# Antibody Fv mutations against a Streptomyces acyl carrier protein

Target, an acyl carrier protein from Streptomyces (possibly a single domain of it): MATTRRETLEDLIHWRRDLPELRAALRRHTGPATVTFTRSHAAAALERTIAGLAIPSQLAAWTQAVHFEEDVDINDNDLDLLTQFLLELSTPELFTPVTLATCQHWLVRLRSTLDG

Starting Fv, with VH and VL each numbered sequentially: VH: DVQLQESGPSLVKPSQTLSLTCSVTGDSITSDVWSWIRKFPGNRLEYMGYVDFMGYTGYNPSLKSRISITRDTSKNQYYLDLNSVTTEDTATYYCANLLGDYWGQGTLVTVSA VL: DIVLTQSPATLSVTPGNSVSLSCRASQSIDESVHWYQQKSHESPRLLIKFATESESGIPSRFSGSGSGTDFTLSINSVETEDFGMYFCQQSRDFPLTFGGGTKLEIK

In silico complex, binder last:
């Protein structure tokens, strides 16, 4: 039970599947499980979008699924930075539209603050 | 309809912890991002930090070692703790939502021996 | 941190005249700038969000413009209740920052 939900949560934070498929799997697999969201997960999602493998609206939807998932914890070392990443991209109506420029801006931030 | 009200001490001694409460009515505290902002003498405003929809926080780096923002969803309140205060922390403290369309009335906190 | 520089620091105006208040950002913040009014002994009041969007209940004489690094709050036909402090604030990057303010006073 937990390994199946955990595997789906890992697929979510790594963005290994389309979001509708991930949401359906998460509804099916309940029970205790947690995964940790890291800079590497954020950077990979940004790189996927910049490379044209996803569009900015898909990134925003993915970020929303990650941010509002109670079983996804944020890496302690980067808590403030990654909280802001998830909040900004999941609720663009509070901040700025998610565009390719937004993605490039955030990728620079994640790389420039690495190993603080 | 949404109302915010700060409460807490108006006088705090240096090296103590400044603790404030924001009581929110008219909306659920889980429906917005909630902030602490302070105004120093001389009209300088500083954004201190926030607590978001899921209870995650973001803090101003200038305060990161001293600040804690928490919430209690059952009381519909969120809190500021600022440790190790000095006279430079004397300010009017406001609670507000992130976009700033709702503000408390502000509470002056003086840090003095 | 993104620095917001407001100018002028003080602006004296006769009621009925129009004014413009400037906010300049140290780097591009797109349209993520918000304008507040604060009168003596009151809390800040949001006037304009995202550079140009008027908050509900704000008189139409207030308007915002600009993008990138240069932003303007315009007040057409200033009324006596408009005197006080005006602050810009950016929400593009954390930490969120405020400008130093412009005091609008009667000439």

All structures and effects on binding described here come from computational prediction, and none is measured.

Candidate 1. VH Y50L and VL D30T are made together on the starting Fv, the initial baseline. VH Y50 in CDR-H2 rests against target T83 and L87, while VL D30 in CDR-L1 only grazes target T96. Relative to the baseline, the pair is predicted to bind far worse, and no reliable pose emerges. Losing the aromatic ring is a plausible cause, but the two mutations cannot be judged separately.

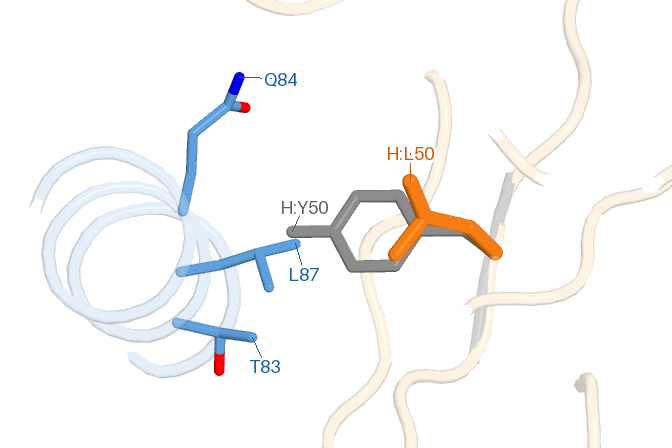
VH Y50L overlaid on the baseline pose near target T83, Q84 and L87, with the old side chain in gray, the new one in orange and target residues in blue. In every panel, a dashed line is a polar contact in that particular model; the text counts only contacts that most of the models share.

Candidate 2. VL F50L replaces a CDR-L2 phenylalanine that lies against target L94 and F95. Predicted binding under this mutation is severely impaired, and the complex has no dependable pose. Leucine is still hydrophobic, so this patch of target loop and helix probably needs the reach and flat face of a ring.

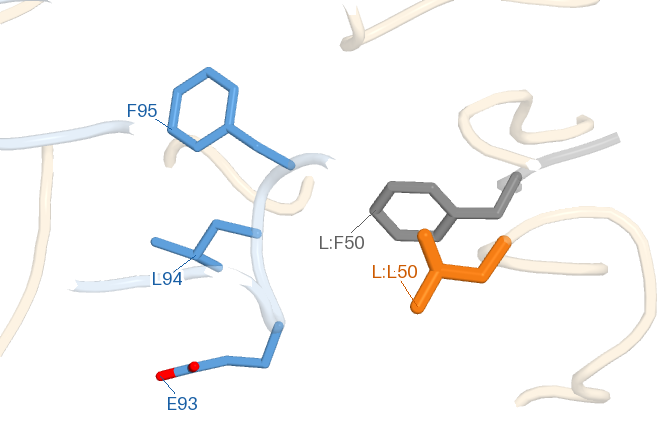
VL F50L beside target E93, L94 and F95.

Candidate 3. VH Y50F removes the hydroxyl from the tyrosine that meets target T83 and L87. The mutation makes little difference to predicted binding, and the baseline is unchanged. Phenylalanine keeps the same contacts, and VL F94 picks up a contact with target F95. The ring appears to do the work here, with the hydroxyl dispensable.

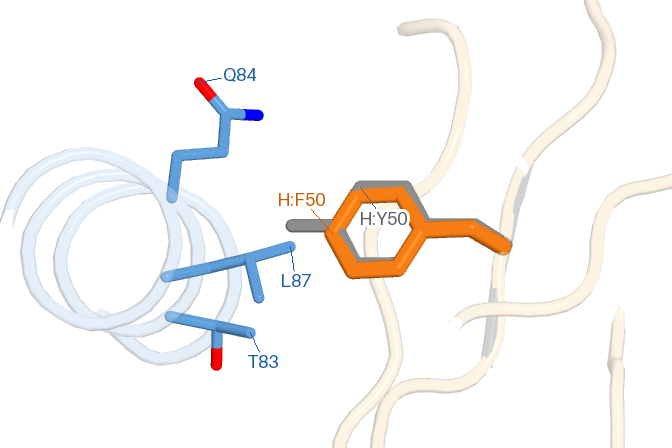
VH Y50F beside target T83, Q84 and L87.

Candidate 4. VL L96Y changes a CDR-L3 leucine that has no consistent contact with the target. For this variant, the interface is predicted to bind better, and it becomes the baseline. The tyrosine hydrogen bonds to target E88 and sits against target F95. It likely spans a gap that leucine leaves open, offering a ring to the aromatic neighbor and a hydroxyl to the acidic one.

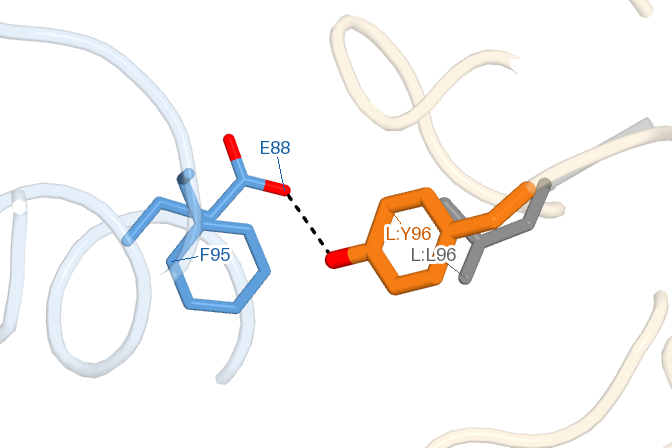
VL L96Y beside target E88 and F95.

Candidate 5. VH Y56N is paired with VL S91M. VH Y56 in CDR-H2 covers target H67, I74 and T83, and VL S91 in CDR-L3 brushes target L94 and F95. Compared with the baseline, the pair is expected to bind far worse, and the pose becomes uncertain. Asparagine may be too small and polar to cover the tyrosine's patch, or methionine may crowd the interface. Either mutation could be responsible.

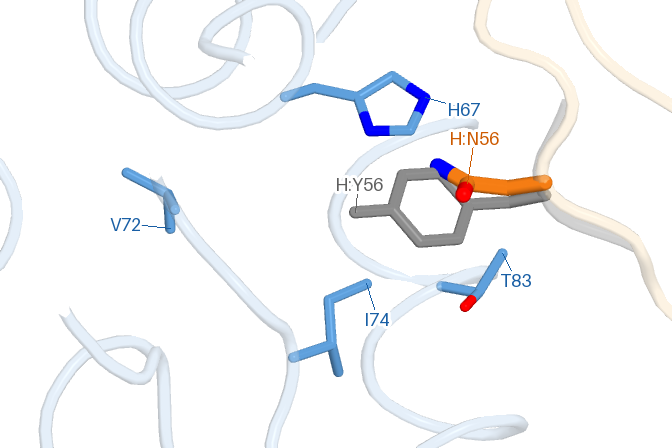
VH Y56N overlaid on the baseline pose near target H67, V72, I74 and T83.

Candidate 6. VH Y50E puts an acid in place of the ring that, in the present baseline, leans on target L87. Modelled binding is sharply impaired, with no trustworthy pose. A carboxylate is costly to bury against leucine and offers little nonpolar surface. Together with the tolerance for phenylalanine, this suggests that VH position 50 favors an aromatic side chain.

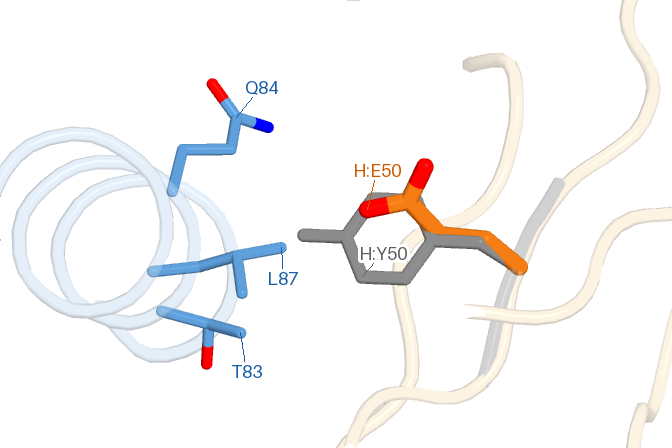
VH Y50E overlaid on the baseline pose near target T83, Q84 and L87.

Candidate 7. VH D52W is combined with VL Y96H. VH D52 in CDR-H2 hydrogen bonds to target H67 and touches target L87, while VL Y96 bonds to target E88 and contacts target F95. The combination greatly weakens predicted binding and leaves the pose unresolved. Tryptophan trades a small acid for a large ring, and histidine may be too short to reach target E88. Both changes disturb a hydrogen-bonding residue, so neither can be singled out.

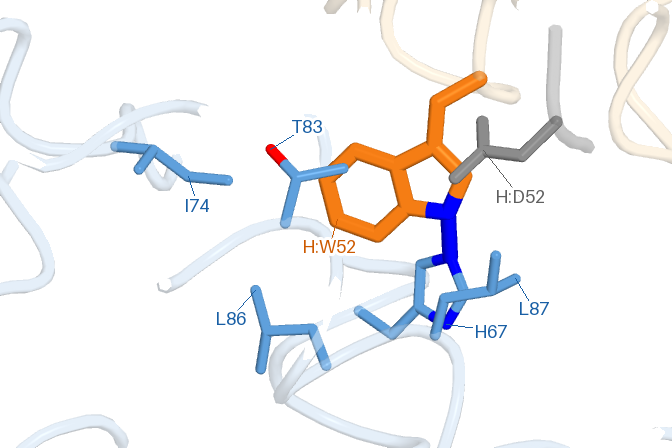
VH D52W beside target H67, I74, T83, L86 and L87.

Candidate 8. VH D52H alone replaces the aspartate that contacts target H67 and L87. For this variant, the computed interface binds far worse, and the Fv has no reliable placement. Histidine can form hydrogen bonds, but it is bulkier and lacks the negative charge. Target H67 seems to prefer a carboxylate partner.

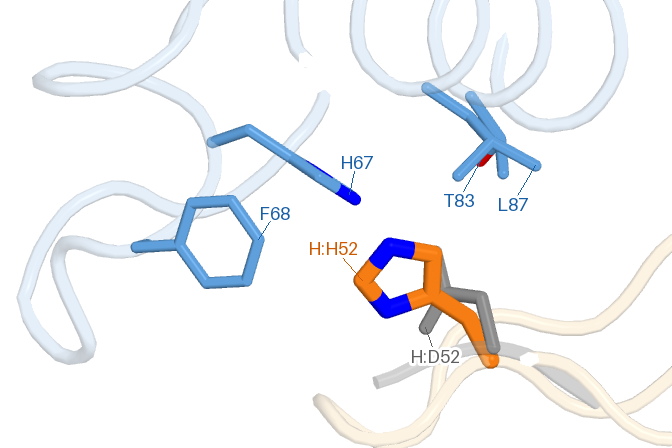
VH D52H overlaid on the baseline pose near target H67, F68, T83 and L87.

Candidate 9. VH D52Y and VL D93W each exchange an aspartate for an aromatic residue. VH D52 bonds to target H67 and touches target L87, and VL D93 in CDR-L3 bonds to target H105. Against the baseline, the pair is predicted to bind far worse, without a dependable pose. Removing the acidic partners of both histidines is a likely reason, though the share due to each mutation is unknown.

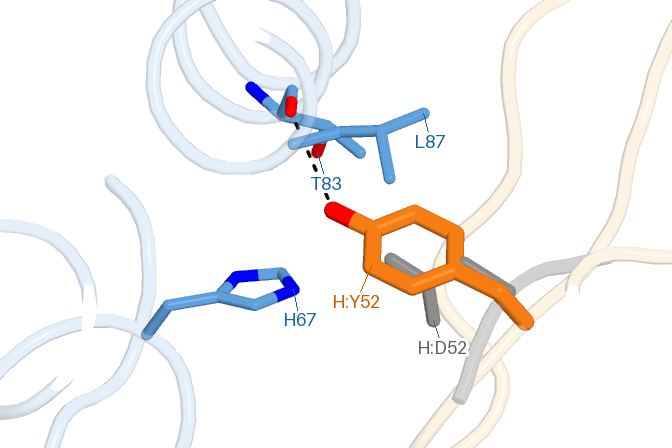
VH D52Y beside target H67, T83 and L87.

Candidate 10. VH D52H comes with VH L99F. The aspartate contacts target H67 and L87, and the leucine, in CDR-H3, sits against target L94. Predicted binding is heavily impaired, and no clear pose forms. VH D52H has this effect by itself, so the result shows only that phenylalanine at VH position 99 does not rescue it.

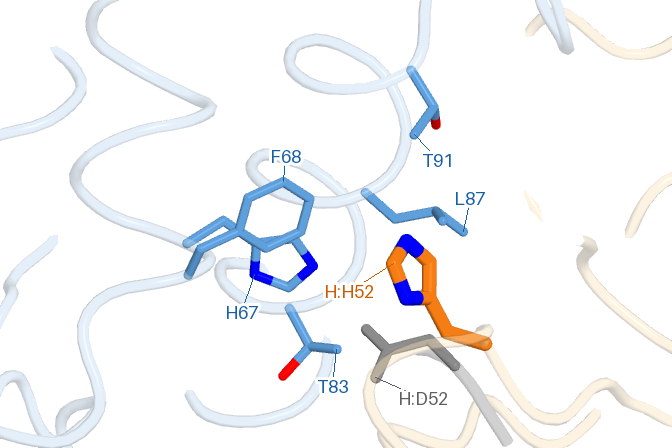
VH D52H beside target H67, F68, T83, L87 and T91.

Candidate 11. VH Y56I swaps the ring over target H67, I74 and T83 for a branched aliphatic side chain. The mutation lowers expected binding by a wide margin and yields no reliable pose. Hydrophobicity alone seems insufficient here. Isoleucine is short and branches close to the backbone, so it probably cannot span the same surface.

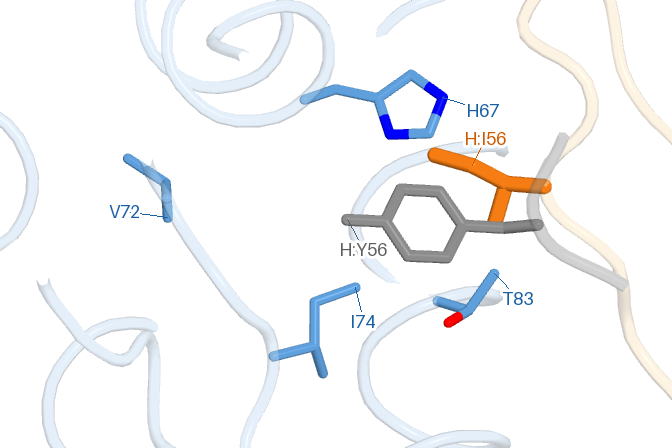
VH Y56I overlaid on the baseline pose near target H67, V72, I74 and T83.

Candidate 12. VH L99I replaces the leucine against target L94 with its isomer. For this variant, the interface is predicted to bind far worse. A pose is still obtained, but isoleucine makes only glancing contact with target L94. Moving the branch toward the backbone may loosen the fit or shift CDR-H3, although the contact change alone hardly explains so large a drop.

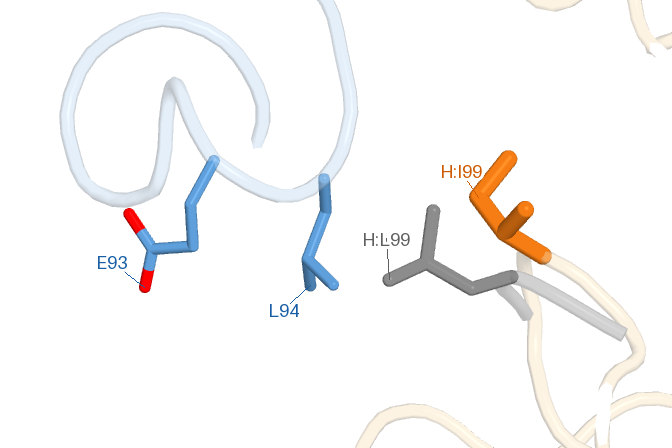
VH L99I beside target E93 and L94.

Candidate 13. VH Y56M puts a flexible, unbranched side chain where tyrosine meets target H67, I74 and T83. Relative to the baseline, it is predicted to bind worse, though the loss is smaller than with isoleucine. Methionine keeps target I74 and T83 but loses H67. Its length probably recovers part of the tyrosine's coverage without replacing the broad ring.

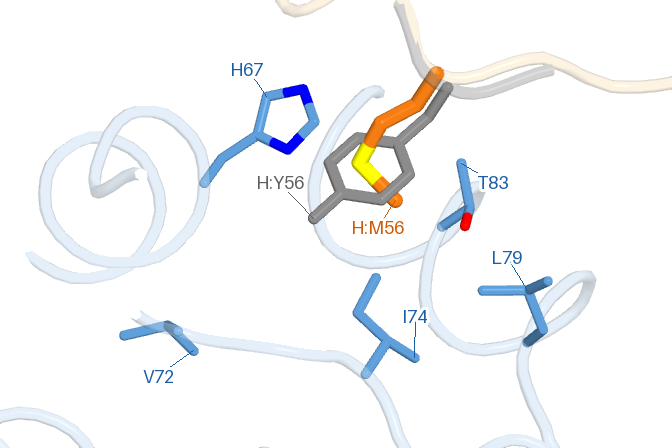
VH Y56M beside target H67, V72, I74, L79 and T83.

Candidate 14. VH M54R is made with VL S91N. VH M54 in CDR-H2 lies against target F68 and E70, and VL S91 lightly touches target L94 and F95. Predicted binding is improved, and both mutations enter the baseline. Arginine keeps the methionine's contacts, adds packing with target H67, and hydrogen bonds to the backbone of target H67 and E69. Asparagine bonds to the backbone of target L94. Both probably supply donors to exposed carbonyls, and arginine's charge may suit the acidic target loop, but the gain cannot be assigned to either alone.

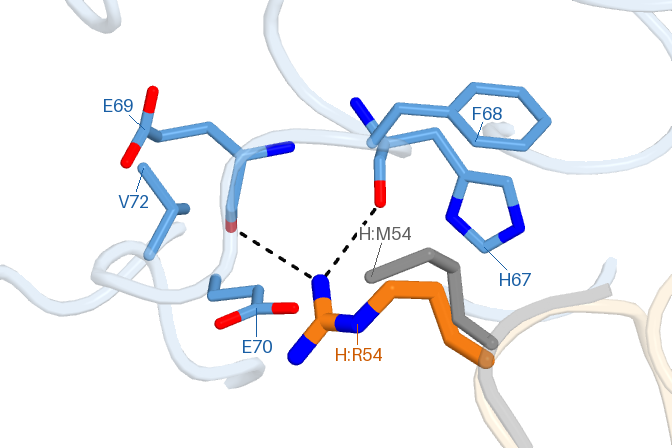
VH M54R beside target H67, F68, E69, E70 and V72.

Candidate 15. VH D52E lengthens the acid that bonds to target H67 and touches target L87. The mutation improves predicted binding and is carried forward. Glutamate keeps both contacts, and nearby VH R54 gains a hydrogen bond to the backbone of target E70. Unlike the rings tried here, glutamate preserves the carboxylate, and its extra reach may let CDR-H2 settle more favorably.

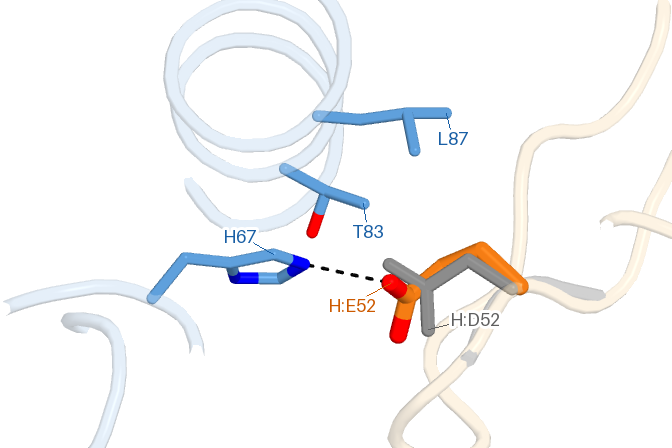
VH D52E beside target H67, T83 and L87.

The best design overall is candidate 15, which carries VH D52E, VH M54R, VL S91N and VL L96Y. It is predicted to bind far better than the starting Fv, and its interface is modelled with confidence.

Final sequence: VH: DVQLQESGPSLVKPSQTLSLTCSVTGDSITSDVWSWIRKFPGNRLEYMGYVEFRGYTGYNPSLKSRISITRDTSKNQYYLDLNSVTTEDTATYYCANLLGDYWGQGTLVTVSA VL: DIVLTQSPATLSVTPGNSVSLSCRASQSIDESVHWYQQKSHESPRLLIKFATESESGIPSRFSGSGSGTDFTLSINSVETEDFGMYFCQQNRDFPYTFGGGTKLEIK

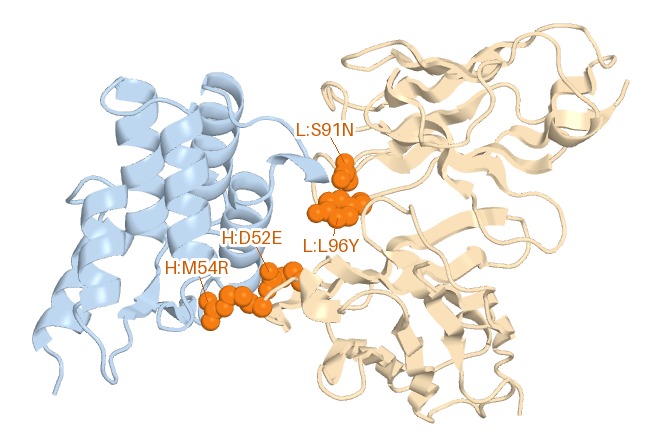
The final complex, with the target in pale blue, the Fv in pale orange and side chains that differ from the start as orange spheres.

For this target, the predictions favor closely fitted nonpolar side chains over its hydrophobic patches. These are an aromatic residue at VH 50 against target L87, tyrosine at VH 56 over target I74, L79 and T83, phenylalanine at VL 50 against target L94 and F95, and leucine at VH 99 against target L94. Tyrosine is also favored at VL 96, where it retains its contact with target F95 in the final model, although the bond to target E88 is no longer evident. VH V33, F53 and L98 and VL F94 add further packing but are untested.

Among the polar positions, the predictions favor an acid at VH 52 facing target H67, with glutamate ahead of aspartate. Arginine at VH 54 and asparagine at VL 91 are favored as a pair, the first bonding to target backbone between H67 and V72 and the second to that of target L94. The final model also has VL R92 and D93 bonded to target H105 and a salt bridge from framework VH K64 to target D80, though their individual importance is unknown.

The predictions argue against aliphatic replacements for the rings at VH 56 and VL 50, an acid at VH 50, a ring in place of the acid at VH 52, and even the small change to isoleucine at VH 99.